Side-chain requirements for a nanobody against a DUF5659 domain

The site examined here, on a DUF5659 domain-containing protein from Thermodesulfobacteriota, posed a mixed chemical problem. Its strands offered aliphatic side chains and a stretch of exposed backbone, while the loops around them carried lysine, arginine and glutamate. A binder had to cover the nonpolar surface while satisfying the polar groups beside it. All structures and binding effects described below were computed, and none was measured.

The target sequence was: MEPQWLYTQLSIVAERLGIALLETNLKHEKPPVKSGICKIGRRYIVITDRQDPIEKRIDLLASCLKLHDLNHVYLLPKIRDFLDRQ

The starting nanobody sequence was: QVQLQESGGGLVQAGGSLRLSCAASGNLSSYNTHGWYRQAPGKERELVASIILRTIPVYADSVKGRFTISRDNAKNTVYLQMNSLKPEDTAVYYCAATNLYFDGGGIYSPRSDTYWGQGTQVTVSS

Backbone model:
């Protein structure tokens, strides 16, 4: 499965779930910020670094998606299989 | 600890603008996350905008492109510029401050109390 395609598909799911996906150069933030997941109020935010390998960004985004109830969300079969293996 | 006071609310026509201010007393700079929440009658309090981890702005989807959060560290104040206001924006707006801490699992989590202002009413007439 092509990593950029996978990242794009996960990003679409995140948008439908109301997850904020932030992509930035975290090493340039002052103070520096580590990539991660946070929850503010009822909203999840995924903070990614554009300079990280795409596999790391995929894993972070997938981790946030798995914090949600996905049983009643339409997912492409390949995407559901991917998330179930995580 | 910190005490927060909102100002700048009021009545405005749809399409208009307001600027909310959140002045802090005490040690606002010791908190890394500041934001604006709102609560309409009969609804739960919802996030409007936040500056997380001192630097990263986040917005509710319903306000993106219309609202801008900013912070003036010298004045110990957080602002919310609200443009293109809609009747659906009618609510009590609250300023909040908290700390997010990075845990060993890759999650930023609050570990201290969230401090809230008393709220300021924003009413947008059609």
């Amino acid at each position: 499965m092509e990593p950029q395609w996978l990242y794009t598909q996960l990003s679409i799911v995140a948008e439908r779930l109301g997850i904020a996906l932030l992509e930035t150069n975290l090493k340039h933030e002052k103070p520096p910020v580590k990539s991660g997941i946070c929850k503010i109020g009822r909203r999840y935010i995924v903070i990614t670094d554009r300079q990280d390998p795409i596999e790391k960004r995929i894993d972070l985004l997938a981790s946030c998606l798995k914090l949600h109830d996905l049983n009643h969300v339409y997912l492409l079969p390949k995407i559901r299989d991917f998330l179930d293996r995580q | 600890q910190v005490q927060l006071q909102e100002s700048g609310g009021g009545l405005v026509q749809a399409g208009g603008s307001l600027r909310l201010s959140c002045a802090a007393s005490g040690n606002l700079s010791s908190y890394n996350t500041h934001g604006w929440y709102r609560q309409a009658p009969g609804k739960e309090r919802e996030l409007v905008a936040s500056i997380i981890l001192r630097t990263i702005p986040v917005y509710a989807d319903s306000v993106k492109g219309r609202f801008t959060i900013s912070r003036d560290n010298a004045k110990n104040t957080v602002y919310l510029q609200m443009n293109s206001l809609k009747p659906e924006d009618t609510a009590v707006y609250y300023c909040a401050a908290t700390n997010l801490y990075f845990d060993g699992g890759g999650i930023y989590s609050p570990r201290s109390d969230t401090y809230w202002g008393q709220g300021t009413q924003v009413t947008v007439s059609s």

Residues were numbered sequentially along each chain, without an antibody numbering scheme. In the starting model, the binder's CDR2 lay across the target's Val33, Ile40, Ile45 and Ile47, and its CDR3 paired with the backbone of target Ile37. Framework residues Glu44 and Asp61 formed salt bridges with the target's Arg42 and Arg43, respectively. Each design was made from, and compared with, the best sequence at that point, termed the parent sequence.

The first design changed tyrosine 108 to lysine in CDR3. The tyrosine had rested against the target's Lys34, Gly36 and Cys38, with a side-chain hydrogen bond to the backbone of Lys34 and a main-chain hydrogen bond to Ile37. The predicted verdict was greatly reduced binding. The variant could not be placed reliably on the target. A flexible, charged chain was probably a poor substitute for a flat ring lying over glycine.

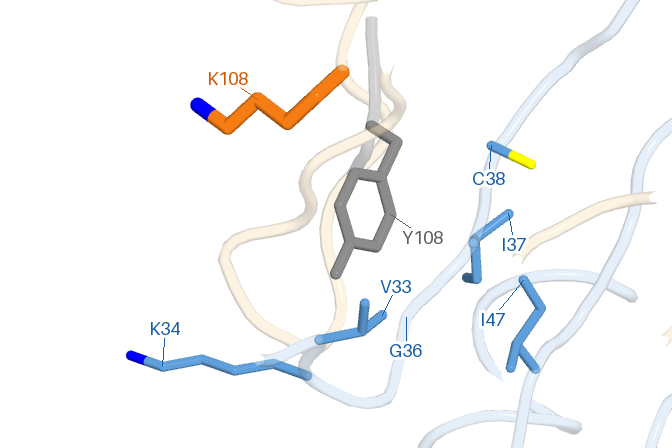
Tyrosine 108 to lysine near target Lys34, Gly36, Ile37 and Cys38, with the old side chain in gray, the new in orange and target residues in blue. Here and below, any dashes link polar atoms that lie close in one sampled model; the description keeps to bonds found in a majority of the models.

The second design changed the same tyrosine 108 to phenylalanine, keeping the ring but removing the hydroxyl that bonded to target Lys34. When this replacement was applied, predicted binding fell steeply. Again no trustworthy bound arrangement emerged. Since the two residues differ only by that hydroxyl, its hydrogen bond appeared to matter in addition to the ring.

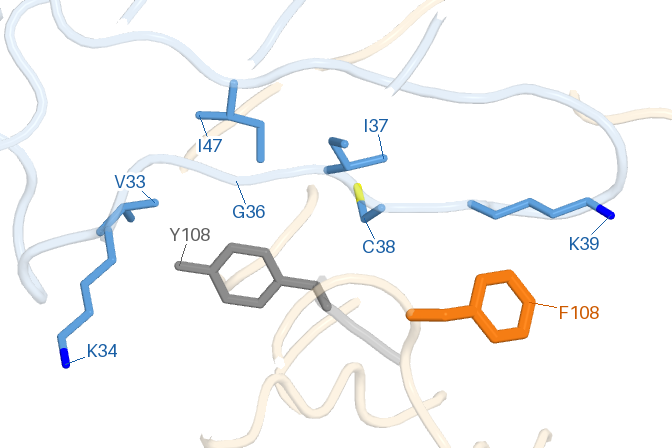
Tyrosine 108 to phenylalanine, laid onto the parent's pose, near target Lys34, Gly36, Ile37 and Cys38.

Next, the neighbouring isoleucine 107, which only grazed target Ile37, was changed to arginine. Set against the parent sequence, this variant was predicted to be a stronger binder, and it became the new parent. Arg107 lay more fully against Ile37 and formed no salt bridge. Its long aliphatic stem may have reached a surface that the short, branched isoleucine could not.

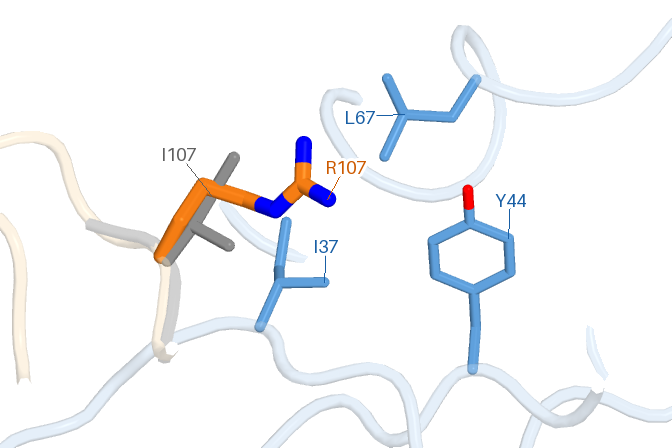
Isoleucine 107 to arginine, with target Ile37, Tyr44 and Leu67.

The fourth design changed asparagine 32 to histidine in CDR1, where the asparagine had no persistent contact with the target. With the parent sequence as the baseline, the replacement sharply lowered predicted affinity. His32 made no lasting contact either. Elsewhere, binder Ile56 gained contact with target Leu22, while Thr55 and Leu100 lost their packing on target Glu29 and Ile40. These shifts did not clearly explain the result, although an indirect effect on loop shape was possible.

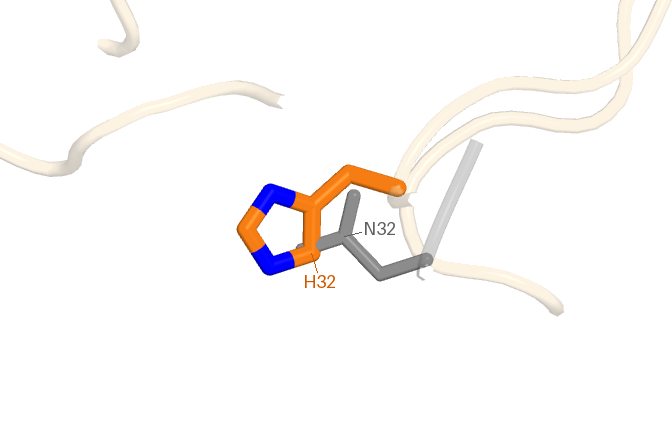
Asparagine 32 to histidine, with no target residue close enough to be drawn.

The fifth design changed tyrosine 108 to aspartate. In this parent the tyrosine covered target Gly36 and Cys38 and retained both hydrogen bonds. In summary, the prediction was a large setback, and no dependable pose was obtained. Aspartate is short, lacks a ring and cannot ordinarily donate a side-chain hydrogen bond, so it probably supplied neither function of the tyrosine.

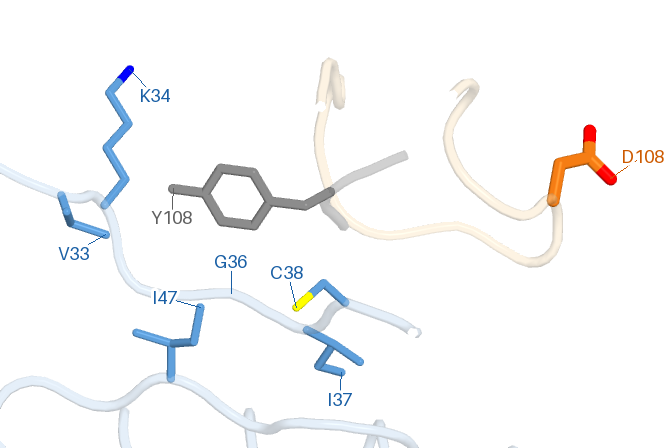
Tyrosine 108 to aspartate, laid onto the parent's pose, near target Lys34, Gly36, Ile37 and Cys38.

The sixth design combined valine 58 to histidine in CDR2 with tyrosine 108 to tryptophan. The valine had touched target Ile45, and the tyrosine had made the contacts just described. The computed verdict was improved binding, and both replacements were carried forward. His58 reached target Leu22 as well as Ile45. Trp108 lay on Lys34 and Gly36 and preserved both hydrogen bonds, consistent with the indole NH standing in for the hydroxyl. Framework Tyr37 gained packing and a hydrogen bond at target Gly41, whereas the binder's polar links to Arg43 and the contact of Leu100 with Ile40 disappeared. This design alone could not divide the credit between the replacements.

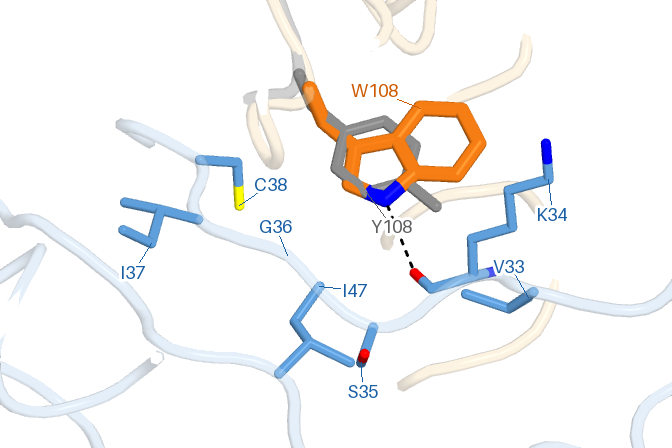
Tyrosine 108 to tryptophan, with target Lys34, Gly36, Ile37 and Cys38.

In the seventh design, isoleucine 52 was changed to valine. This CDR2 residue had sat against the target's Cys38, Ile40 and Ile45. With one carbon removed, modelled binding went down substantially. Val52 only brushed those residues and Ile47, and binder Tyr37 lost its hold on Gly41. Binder His58 moved from Leu22 to Arg43, and Ile56 picked up Leu22. The smaller side chain probably left this hydrophobic patch underfilled.

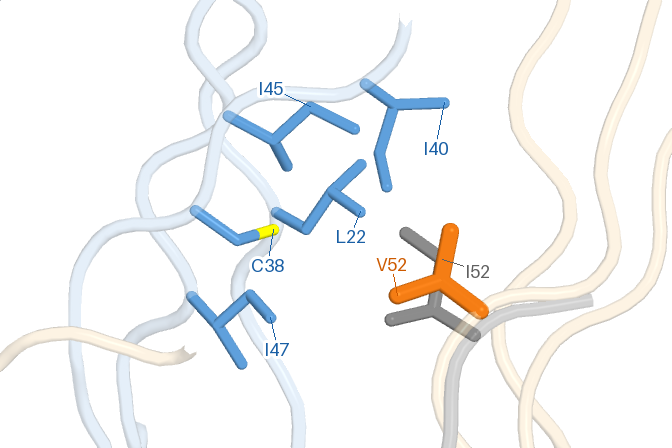
Isoleucine 52 to valine, with target Cys38, Ile40, Ile45 and Ile47.

The eighth design paired isoleucine 52 to leucine with threonine 55 to arginine. The isoleucine had occupied the same patch, and the threonine had touched and hydrogen-bonded to target Glu29. Compared with the parent sequence, the variant was a weaker binder in the prediction. Arg55 formed a salt bridge with Glu29 and reached Val33, but Leu52 kept only Ile40 and Ile45, and binder Tyr37 no longer packed against Gly41. Leucine's different branching may have fitted less well, although either replacement could have been responsible. The new salt bridge did not make the pair favorable.

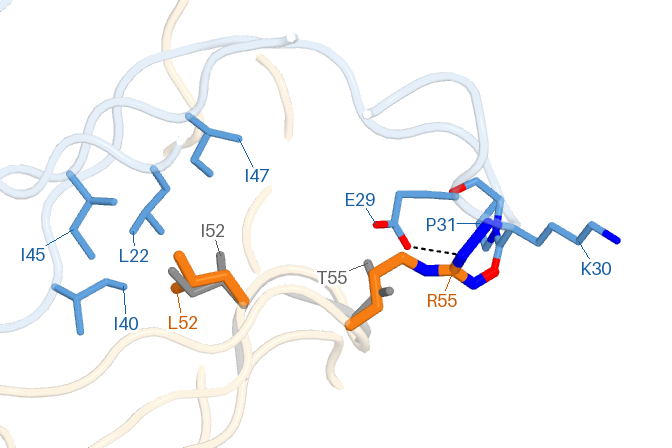
Isoleucine 52 to leucine and threonine 55 to arginine, with target Glu29, Ile40, Ile45 and Ile47.

The ninth design changed arginine 107 to methionine. In the current parent, the arginine made only light contact with target Ile37 and Leu67. The replacement kept predicted affinity near baseline, and arginine was retained. Met107 rested on Ile37, and the salt bridge from binder Asp61 to target Arg43 returned. The similar showing of two long side chains suggested that reach mattered more here than charge.

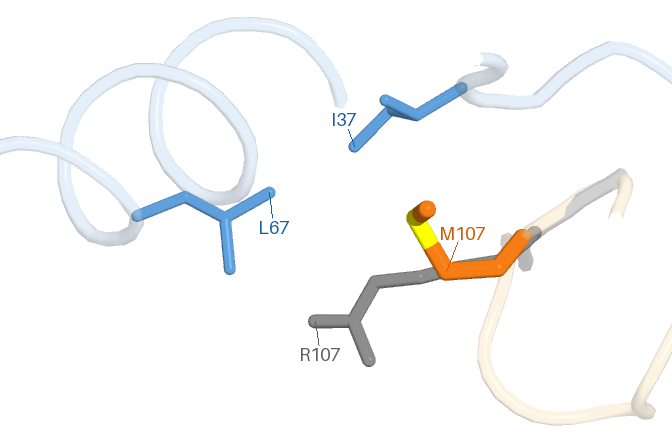
Arginine 107 to methionine, with target Ile37 and Leu67.

The tenth design reverted tryptophan 108 to tyrosine. The tryptophan had covered target Lys34 and Gly36 and bonded to the backbone of Lys34 and Ile37. Overall, this was computed to be a neutral change, so tryptophan stayed. Tyr108 reproduced those contacts and added Cys38, while binder His58 lost Leu22. Either ring bearing a hydrogen-bond donor thus seemed acceptable. The comparison also pointed to His58 as the likelier source of the sixth design's gain, though not necessarily through Leu22.

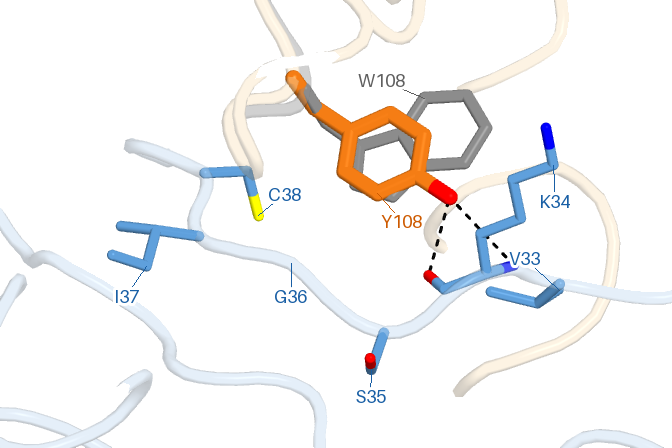
Tryptophan 108 to tyrosine, with target Lys34, Gly36, Ile37 and Cys38.

The eleventh design changed leucine 53 to tyrosine, at a CDR2 position that touched target Val33. The verdict from modelling was much weaker binding. Tyr53 still met Val33, but binder Ile56 no longer did, and Tyr37 lost its packing on Gly41. Binder His58 exchanged Leu22 for Arg43, and Asp61 regained its salt bridge. The bulkier ring may have displaced neighbouring side chains from the target.

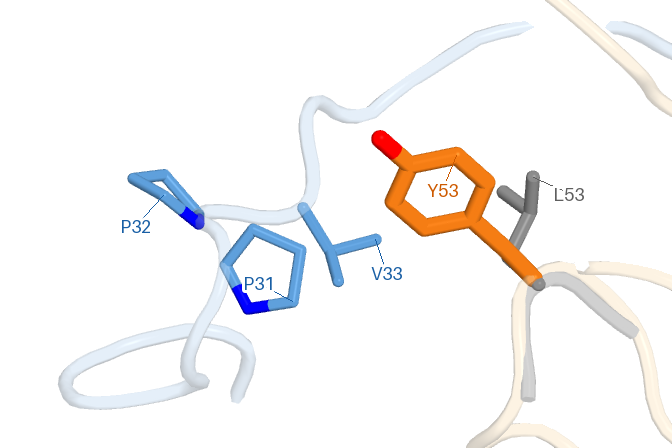
Leucine 53 to tyrosine, with target Pro31, Pro32 and Val33.

In the twelfth design, serine 30 of CDR1, which made no consistent target contact, was changed to asparagine. With this replacement, predicted binding stayed essentially flat, and the parent sequence was kept. Asn30 likewise remained clear of the target, as might be expected for an exchange of small polar residues outside the interface.

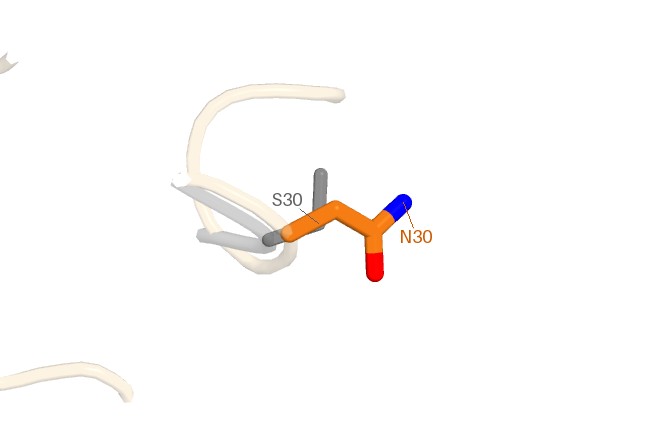
Serine 30 to asparagine, with no target residue near enough to be shown.

The thirteenth design changed isoleucine 56 to leucine in CDR2. The isoleucine had contacted target Val33 and Ile47. Relative to the parent sequence, this variant was expected to bind more strongly, and it took over as parent. Leu56 kept both contacts and extended to Leu26 and Glu29, although binder His58 lost Leu22. Moving the branch one carbon farther from the backbone probably let the same volume cover more of the target.

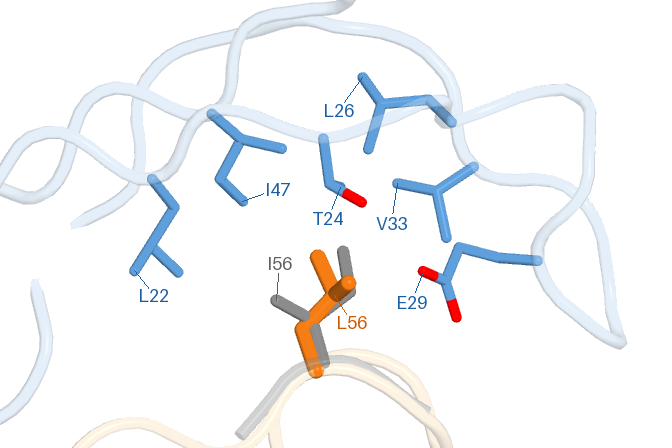
Isoleucine 56 to leucine, with target Leu26, Glu29, Val33 and Ile47.

The fourteenth design combined asparagine 32 to histidine with tryptophan 108 to tyrosine. The asparagine had no regular target partner, while the tryptophan covered target Lys34, Gly36 and Cys38 and made its two hydrogen bonds. Together the replacements lowered predicted affinity far below the parent's. The binder shifted on the target. His32 now bonded to the backbone of Pro31 and touched Pro31 and Val33, and Tyr108 kept both hydrogen bonds. Binder Leu53 gained Leu22, Glu29 and Ile47, but the framework lost its links to Gly41 and Arg42. Given the earlier single replacements, histidine was the likelier cause.

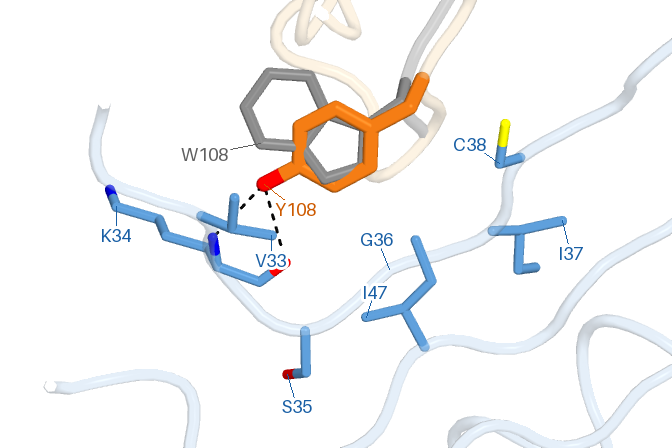
Tryptophan 108 to tyrosine, with target Val33, Lys34, Gly36, Ile37 and Cys38.

The fifteenth design changed glycine 106 to serine in CDR3, where the glycine formed a main-chain hydrogen bond with target Ile37. On balance, the prediction was a neutral change, and it was not adopted. Ser106 preserved the bond, while binder Arg107 lost contact with Leu67. Because the interaction used backbone atoms, a small side chain could apparently be accommodated.

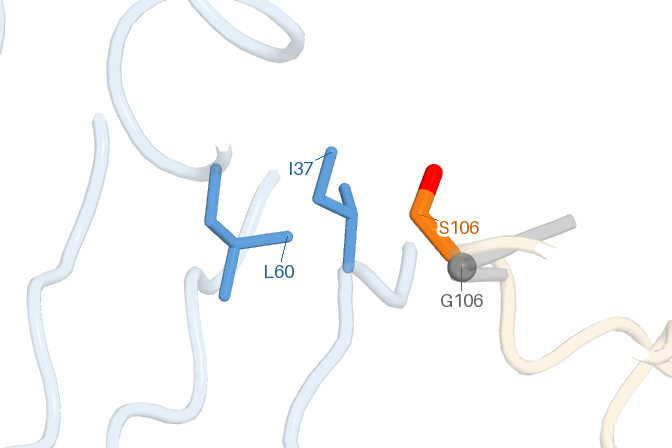
Glycine 106 to serine, with target Ile37 and Leu60.

The sixteenth design introduced asparagine 32 to histidine alone into the current parent, in which the asparagine still lacked a stable target contact. The predicted verdict was severely reduced binding. His32 found no lasting partner, binder Tyr37 lost both interactions with Gly41, and Ile52 exchanged Cys38 for Ile45. Histidine here had now fared badly in three designs, whether or not it touched the target. This suggested a structural role for Asn32 within the binder, which the contacts could not establish.

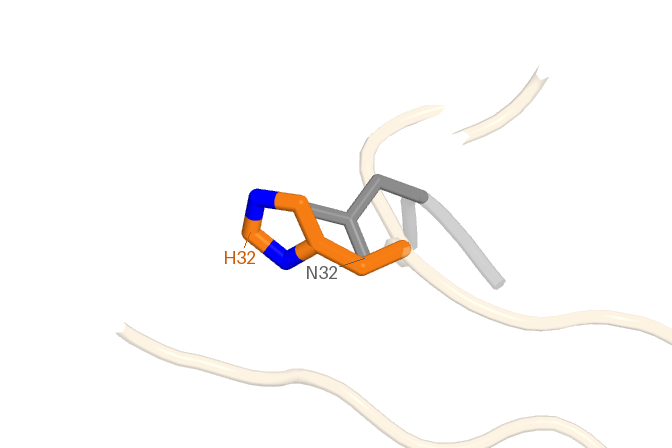
Asparagine 32 to histidine, with no target residue within drawing distance.

The best sequence overall was the thirteenth design, which carried Leu56, His58, Arg107 and Trp108. It was predicted to bind far better than the starting nanobody, with a confidently modelled interface.

Its sequence was: QVQLQESGGGLVQAGGSLRLSCAASGNLSSYNTHGWYRQAPGKERELVASIILRTLPHYADSVKGRFTISRDNAKNTVYLQMNSLKPEDTAVYYCAATNLYFDGGGRWSPRSDTYWGQGTQVTVSS

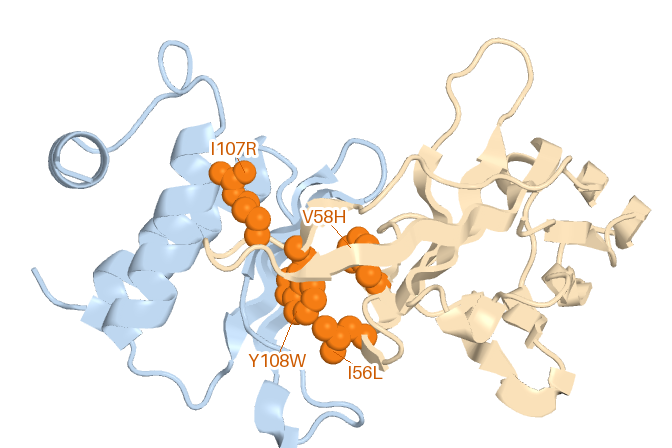
The whole final complex, with the target in pale blue, the binder in pale orange and side chains differing from the start as orange spheres.

Taken together, the predictions favored a binder anchored in two regions. Along the target's Lys34 to Cys38 segment, they favored CDR3 backbone pairing with Ile37, glycine or serine at binder position 106, a long side chain such as arginine or methionine at 107, and a ring with a hydrogen-bond donor, tyrosine or tryptophan, at 108. Over the hydrophobic face, they favored closely fitted CDR2 residues: Ile52 against target Cys38 and Ile40, Leu53 against Val33, Leu56 between Leu26, Val33 and Ile47, and probably His58 against Ile45. At the margins, the best model kept binder Thr55 on target Glu29, Tyr37 on Gly41 and Glu44 on Arg42. The predictions disfavored lysine, aspartate or phenylalanine at 108, valine at 52, tyrosine at 53, the combination of Leu52 and Arg55, and histidine in place of Asn32, even though that asparagine lay outside the interface.